Designing a nanobody against a Ruegeria STAS domain

The target is a STAS domain-containing protein from Ruegeria: MEINVIQHDGYAQLVVTGRIDSSTAPQFEGALIGQLDGATTSTLVDMTAVDFVSSAGLRVFLMGAKKVKGTAAQMILCAMNDNIRNVFKMSGFDRILSIADSLEDGVGQVSS

The starting nanobody is: EVQLVESGGGLVQAGGSLRLSCVASGITGLSELAAWYRQPPGNERDWVATILGPFTLYADSVKGRFTVSRDNAKNTLYLQMNSLEPEDTATYYCWDFERQIWGQGTLVTVSS

Computed backbone of the complex, before any changes:
Amino acid sequence: MEINVIQHDGYAQLVVTGRIDSSTAPQFEGALIGQLDGATTSTLVDMTAVDFVSSAGLRVFLMGAKKVKGTAAQMILCAMNDNIRNVFKMSGFDRILSIADSLEDGVGQVSS
Amino acid sequence: EVQLVESGGGLVQAGGSLRLSCVASGITGLSELAAWYRQPPGNERDWVATILGPFTLYADSVKGRFTVSRDNAKNTLYLQMNSLEPEDTATYYCWDFERQIWGQGTLVTVSS
């Protein structure tokens, strides 16, 4: 799993590549929570190249949502493939997380 | 062969309570991520609640009335349903993330 952080004017983009599973979730948690902790700008989690998300990975997303709750900063996930989108839907996570269909839509949401 | 078996459904008066159980058989332990769904008569299956480790998530329609929990020693997922209303009448199903399977369901009927 690779994580690249791209700093934009007004938001950060976390580009995640590969699998978010029990072996990689600690690395993902460190990067995501580190970006969200004390953040004054929103974070866009770019999932274009994400192949798999386990329950350990889903737990990290819940931790991120809790970190931004009640703050001015947002955490928005975007560009999930159909398999990943179905995992979030079946678990009810799409009801509690901010998810955009595409990178472009996600950028629109974090810039508003 | 892996099965999920729901139980605890029945006829109950409005304002009453029931506790549903879902037991996973044929494999060690329920997945860390598991959910309850319900299907009202003539309607689609709707998400009710999810448990993922220490996290619990609820549909707005049941928040504050229903509680999802688990007993790892018994490989059992629970749904405590309080302050039941006639619109809670449905067949209740459990879903296991890692197995990607449903139970056969348990019918809950709430009478006025």
């Amino acid at each position: 799993m690779e994580i690249n952080v791209i700093q934009h004017d007004g938001y950060a983009q976390l580009v995640v590549t590969g699998r978010i599973d029990s072996s990689t979730a600690p690395q993902f948690e460190g990067a995501l929570i580190g970006q969200l902790d004390g953040a004054t700008t929103s974070t866009l989690v770019d999932m274009t190249a994400v192949d798999f998300v386990s329950s350990a990975g889903l737990r990290v997303f819940l931790m991120g949502a809790k970190k931004v709750k009640g703050t001015a900063a947002q955490m928005i996930l975007c560009a999930m493939n159909d398999n990943i989108r179905n995992v979030f839907k079946m678990s009810g996570f799409d009801r509690i997380l901010s998810i955009a269909d595409s990178l472009e839509d996600g950028v629109g949401q974090v810039s508003s | 062969e892996v099965q999920l078996v729901e139980s605890g459904g029945g006829l109950v008066q409005a304002g009453g309570s029931l506790r549903l159980s879902c037991v996973a058989s044929g494999i060690t332990g329920l997945s860390e991520l598991a959910a309850w769904y319900r299907q009202p008569p003539g309607n689609e299956r709707d998400w009710v609640a999810t448990i993922l480790g220490p996290f619990t998530l609820y549909a707005d329609s049941v928040k504050g009335r229903f509680t999802v929990s688990r007993d790892n020693a018994k490989n059992t997922l629970y749904l405590q349903m309080n302050s039941l209303e006639p619109e809670d009448t449905a067949t209740y199903y459990c879903w296991d993330f890692e197995r990607q399977i449903w139970g056969q369901g348990t019918l809950v009927t709430v009478s006025s």

The target site includes a helix bearing S55, L58, R59 and L62, a helical stretch with V87, M90 and S91, and a loop with G92, F93 and I96. Each chain is numbered sequentially, without an antibody numbering scheme. Every structure and binding effect here is computed, and none is measured. Each step makes replacements in the parent sequence, our best binder so far.

Step 1. We begin with T50S, L52Y and F55M in CDR2. T50 hydrogen-bonds to the target's S91 backbone, L52 contacts its S55, L58, R59 and F93, and F55 its R59 and L62. Set against the parent sequence, the variant is predicted to bind far worse. S50 keeps the hydrogen bond, Y52 loses target L58, and M55 trades R59 for I96. Tyrosine may be too bulky, but we cannot isolate its effect.

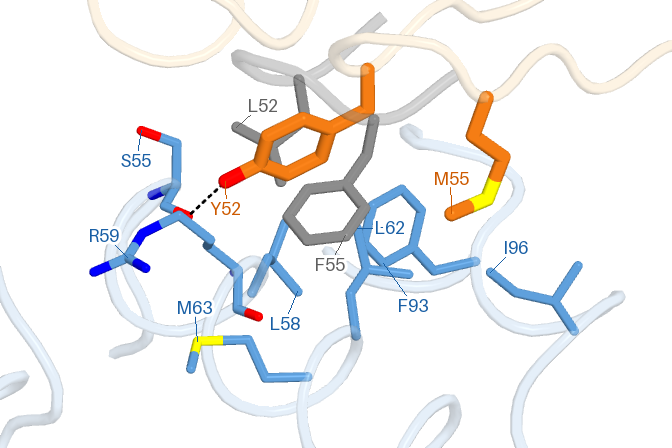
L52Y and F55M near target S55, L58, R59 and L62, with old side chains gray, new ones orange and target residues blue. Only one of the repeated predictions is pictured each time, with dashes for its possible hydrogen bonds; a bond that most other predictions lack is treated as absent in the text.

Step 2. Next come T50V, P54R and F97Y. T50 bonds to target S91, P54 grazes R59, and F97 in CDR3 rests on the target's S54, S55 and V87. The bottom line is much poorer predicted binding. Valine lacks a hydroxyl and loses the S91 bond, R54 finds no lasting partner, and Y97 gives up both serines while bonding to the target's V53 backbone. Any of these could contribute.

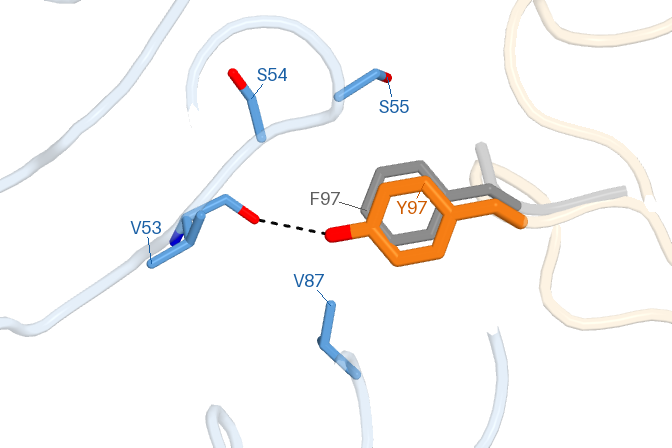
F97Y with target V53, S54, S55 and V87.

Step 3. E32D shortens a CDR1 residue that forms a salt bridge with target R59. It is worth a look because it hardly moves predicted binding. Aspartate keeps the bridge, so either acid apparently reaches. The parent sequence stays.

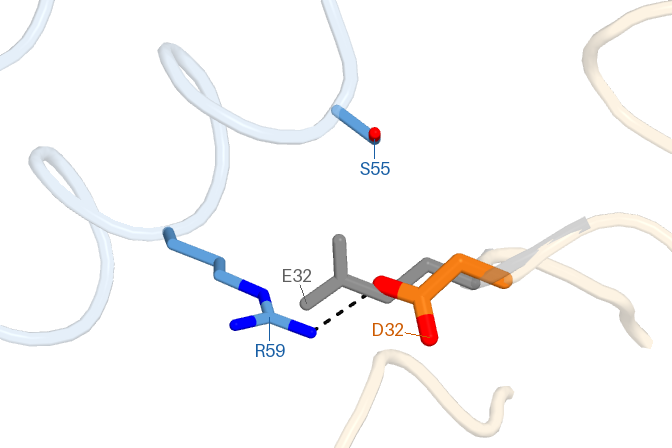
E32D with target S55 and R59.

Step 4. E32R reverses the charge in that same salt bridge. The computed binding verdict is steady, and we keep E32. R32 has no stable contact, while binder E98 gains a hydrogen bond to target S55. Either the bridge contributes little or the new bond compensates.

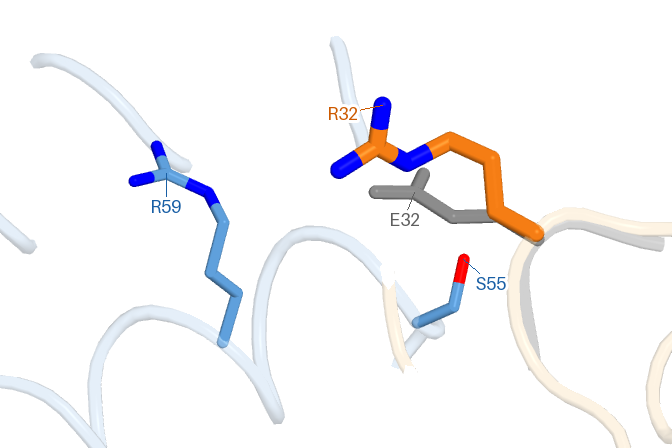
E32R with target S55 and R59.

Step 5. Consider W95E, which replaces a CDR3 tryptophan lying against target M90. Relative to the parent sequence, predicted affinity falls sharply. No reliable binding arrangement emerges, so we cannot read new contacts. A charged carboxylate is probably a poor substitute for a broad ring beside methionine.

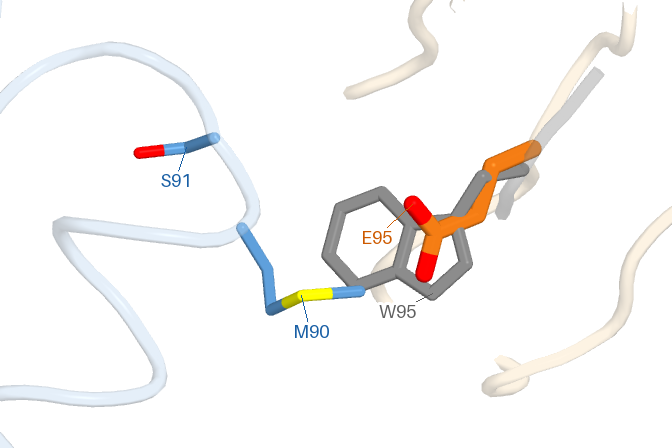
W95E with target M90 and S91.

Step 6. T50Q lengthens the residue that touches target S91 and bonds to its backbone. Per the model, it probably lowers affinity a great deal. Again the binder's placement is uncertain. Glutamine can donate a hydrogen bond, but may be too long for this spot.

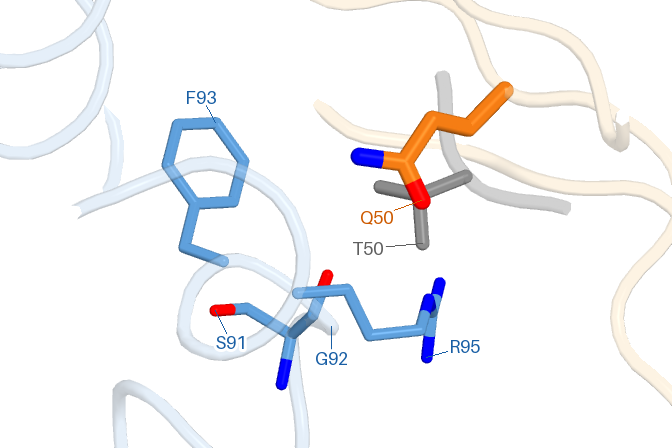
T50Q with target S91, G92, F93 and R95.

Step 7. Now we combine E32Q, L33Y and L57F. E32 pairs with target R59, L33 touches its S55 and S91, and L57 its L62, F93 and I96. Against the parent sequence, predicted binding is far inferior, with no dependable structure for the complex. Since losing the acid was tolerated earlier, crowding by the new rings is the likelier explanation.

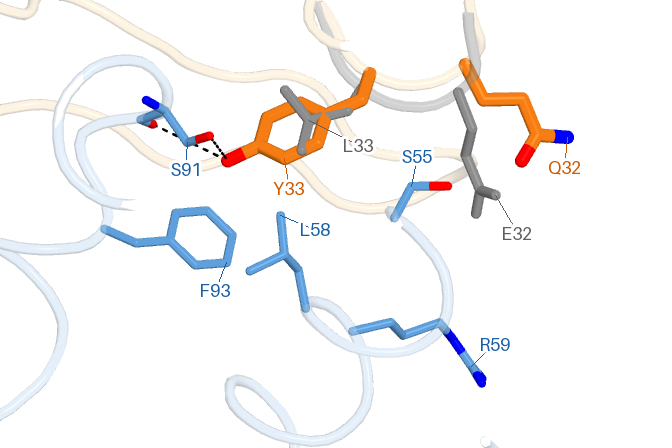
L33Y and E32Q with target S55, L58, R59 and S91.

Step 8. L52V trims the leucine that contacts target S55, L58, R59 and F93. The bottom line is improved predicted binding, and V52 is carried forward. Valine retains only R59, so the contacts don't explain the gain. Perhaps a smaller side chain lets the loop settle more comfortably.

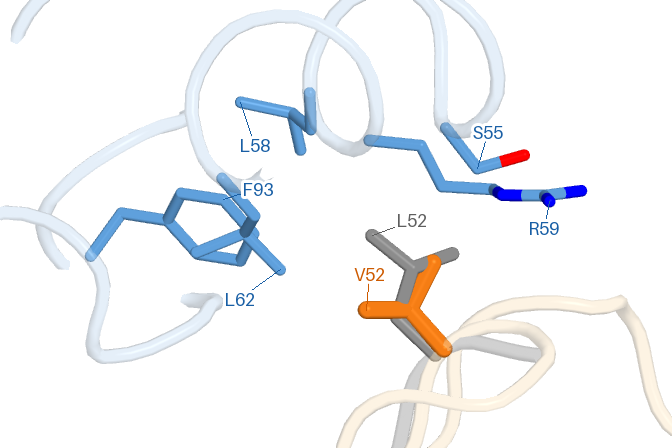
L52V with target S55, L58, R59 and F93.

Step 9. Here we make L33P, G53S and F55T. L33 meets target S55 and S91, G53 brushes R59, and F55 lies on L62. The trio is worth a look because it severely impairs predicted binding. P33 touches only target L58, S53 bonds through its backbone to R59, and T55 stays on L62. Proline may distort CDR1, or the lost aromatic ring may matter.

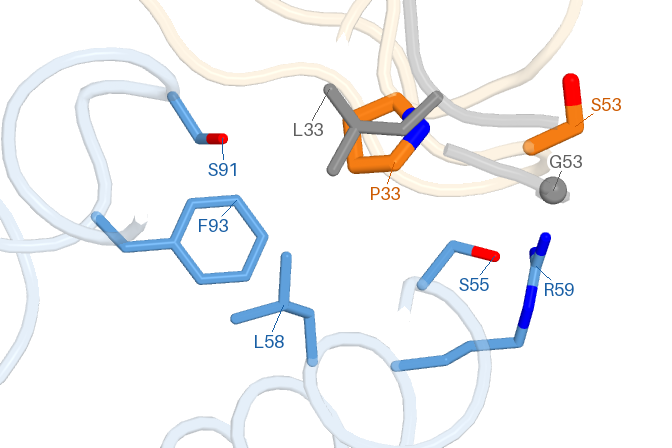
L33P and G53S with target S55, L58, R59 and S91.

Step 10. L33V changes only that leucine beside target S55 and S91. The computed verdict is greatly worsened binding. Valine keeps target S55 and gains L58 but leaves S91. It may give up useful packing with no polar interaction in return.

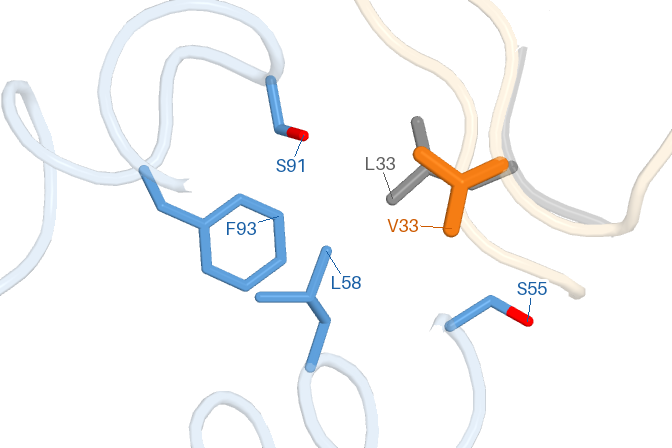
L33V with target S55, L58, S91 and F93.

Step 11. Consider G53N, at the glycine that only skims target R59. Predicted affinity is raised, and N53 joins the parent sequence. Its backbone hydrogen-bonds to R59, and binder L33 now reaches target L58 and F93. The benefit may come from loop shape. Serine made such a bond in step 9, where the other replacements may have masked any gain.

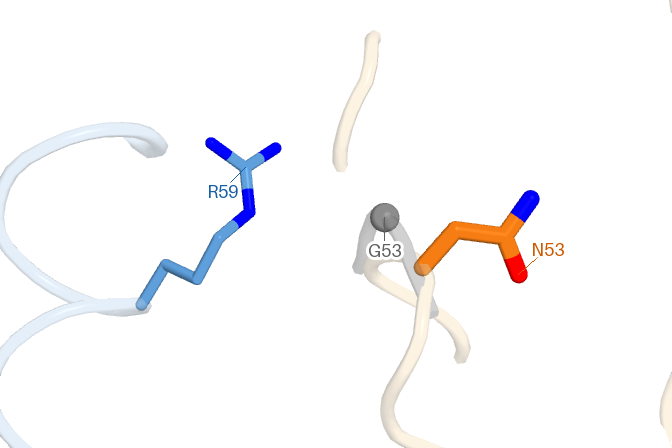
G53N with target R59.

Step 12. We turn to L33T, T50S and L57R. L33 now contacts target L58, S91 and F93, T50 bonds to the S91 backbone, and L57 touches L62, F93 and I96. Per the model, the combination probably boosts affinity, and we keep all three. T33 bonds to target S55 through both backbone and side chain, and touches L58. S50 retains its bond and meets F93. R57 bonds to the G92 backbone while lying along F93 and I96. Threonine is shaped like valine, so its hydroxyl may be what distinguishes it from L33V, though no replacement earns individual credit.

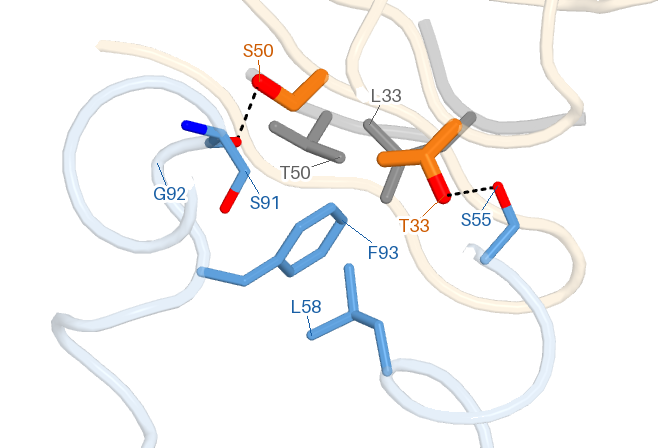
L33T and T50S with target S55, L58, S91 and F93.

Step 13. Next are L30E, F97T and E98D. L30 has no regular partner, F97 nestles among target S54, L58, V87, F88 and S91, and E98 touches its S54 and bonds to its S55. Compared with the parent sequence, predicted binding is inferior. E30 stays unengaged and D98 preserves the bonds, but T97 keeps only V87, and binder T33 and W95 lose contacts too. Removing the ring is the likeliest cause.

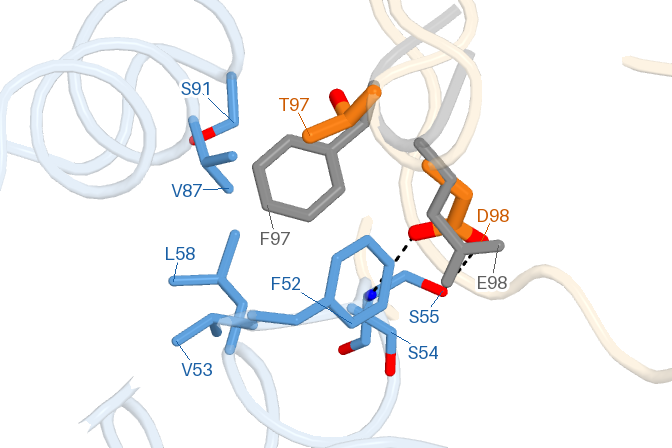
F97T and E98D with target S54, S55, L58 and V87.

Step 14. G29F adds a ring at a CDR1 position with no persistent target contact. The bottom line is essentially unchanged predicted binding, so G29 stays. The phenylalanine finds no partner either, presumably because it lies outside the interface.

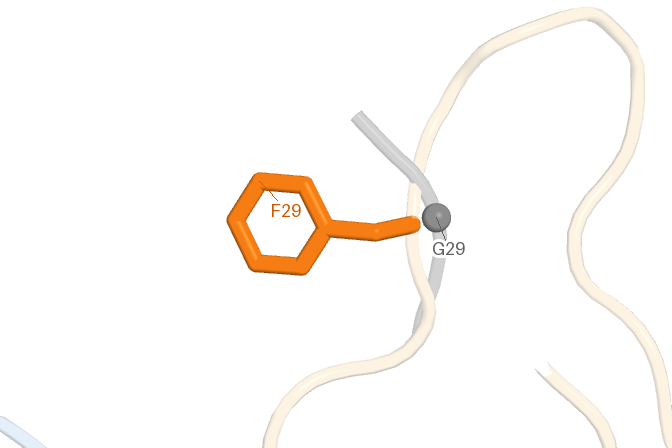
G29F, with no target residue close enough to draw.

Step 15. P54T replaces a CDR2 proline that now makes no sustained contact with the target. It is worth a look because it greatly weakens predicted binding. Threonine also stays clear, but neighboring N53 loses its backbone bond to target R59. Proline restricts the backbone and may hold this loop in shape, which would also fit the result with P54R in step 2.

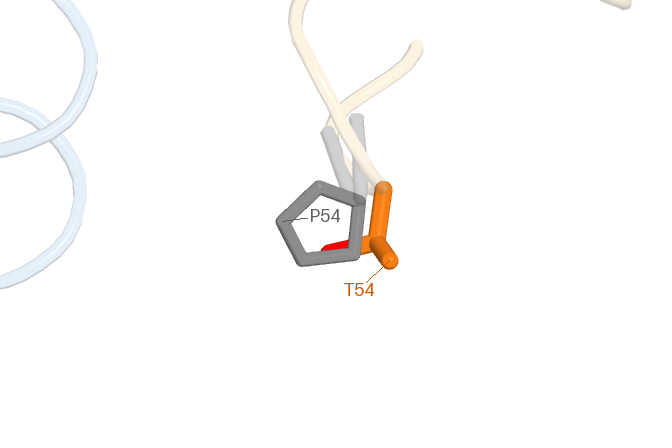
P54T, with no target residue near enough to show.

Step 16. T28P alters a CDR1 residue that does not steadily engage the target. The computed binding verdict is steady, and we keep T28. Proline makes no lasting contact either, and the loop apparently tolerates its rigidity.

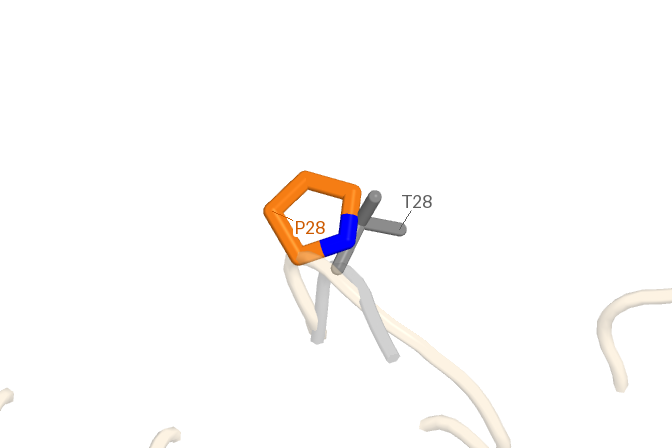
T28P, with no target residue within drawing range.

The best design is the one from step 12, carrying L33T, T50S, L52V, G53N and L57R. It is predicted to bind far better than the start, with a confidently modelled interface.

Its sequence is: EVQLVESGGGLVQAGGSLRLSCVASGITGLSETAAWYRQPPGNERDWVASIVNPFTRYADSVKGRFTVSRDNAKNTLYLQMNSLEPEDTATYYCWDFERQIWGQGTLVTVSS

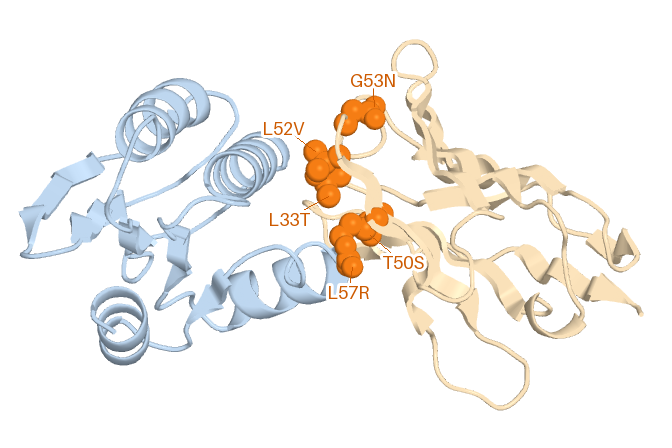
The final complex, with the target pale blue, the binder pale orange and side chains that differ from the start as orange spheres.

So what does this target want? The predictions favor aromatic cover for its hydrophobic surface: binder W95 over V87 and M90, supported by framework Y37 and W102 at M90, F97 among L58, V87 and F88, and F55 on L62, M63 and F93. Of these, only W95 is tested alone. They also favor compact residues nearby, with valine at binder position 52 and small hydroxyl-bearing side chains at 33 and 50. Hydrogen bonds complete the fit, from binder T33 and E98 to target S55, S50 to S91, N53 to R59, and R57 to G92.

The predictions argue against an acid at binder position 95, glutamine at 50, valine at 33 and replacing P54, and more tentatively against rings at 33, 52 or 57 and removing the ring at 97. Positions 28, 29 and 32 tolerate the single replacements tried. In these models, a conspicuous salt bridge can be dispensable, while a proline away from the target can matter greatly.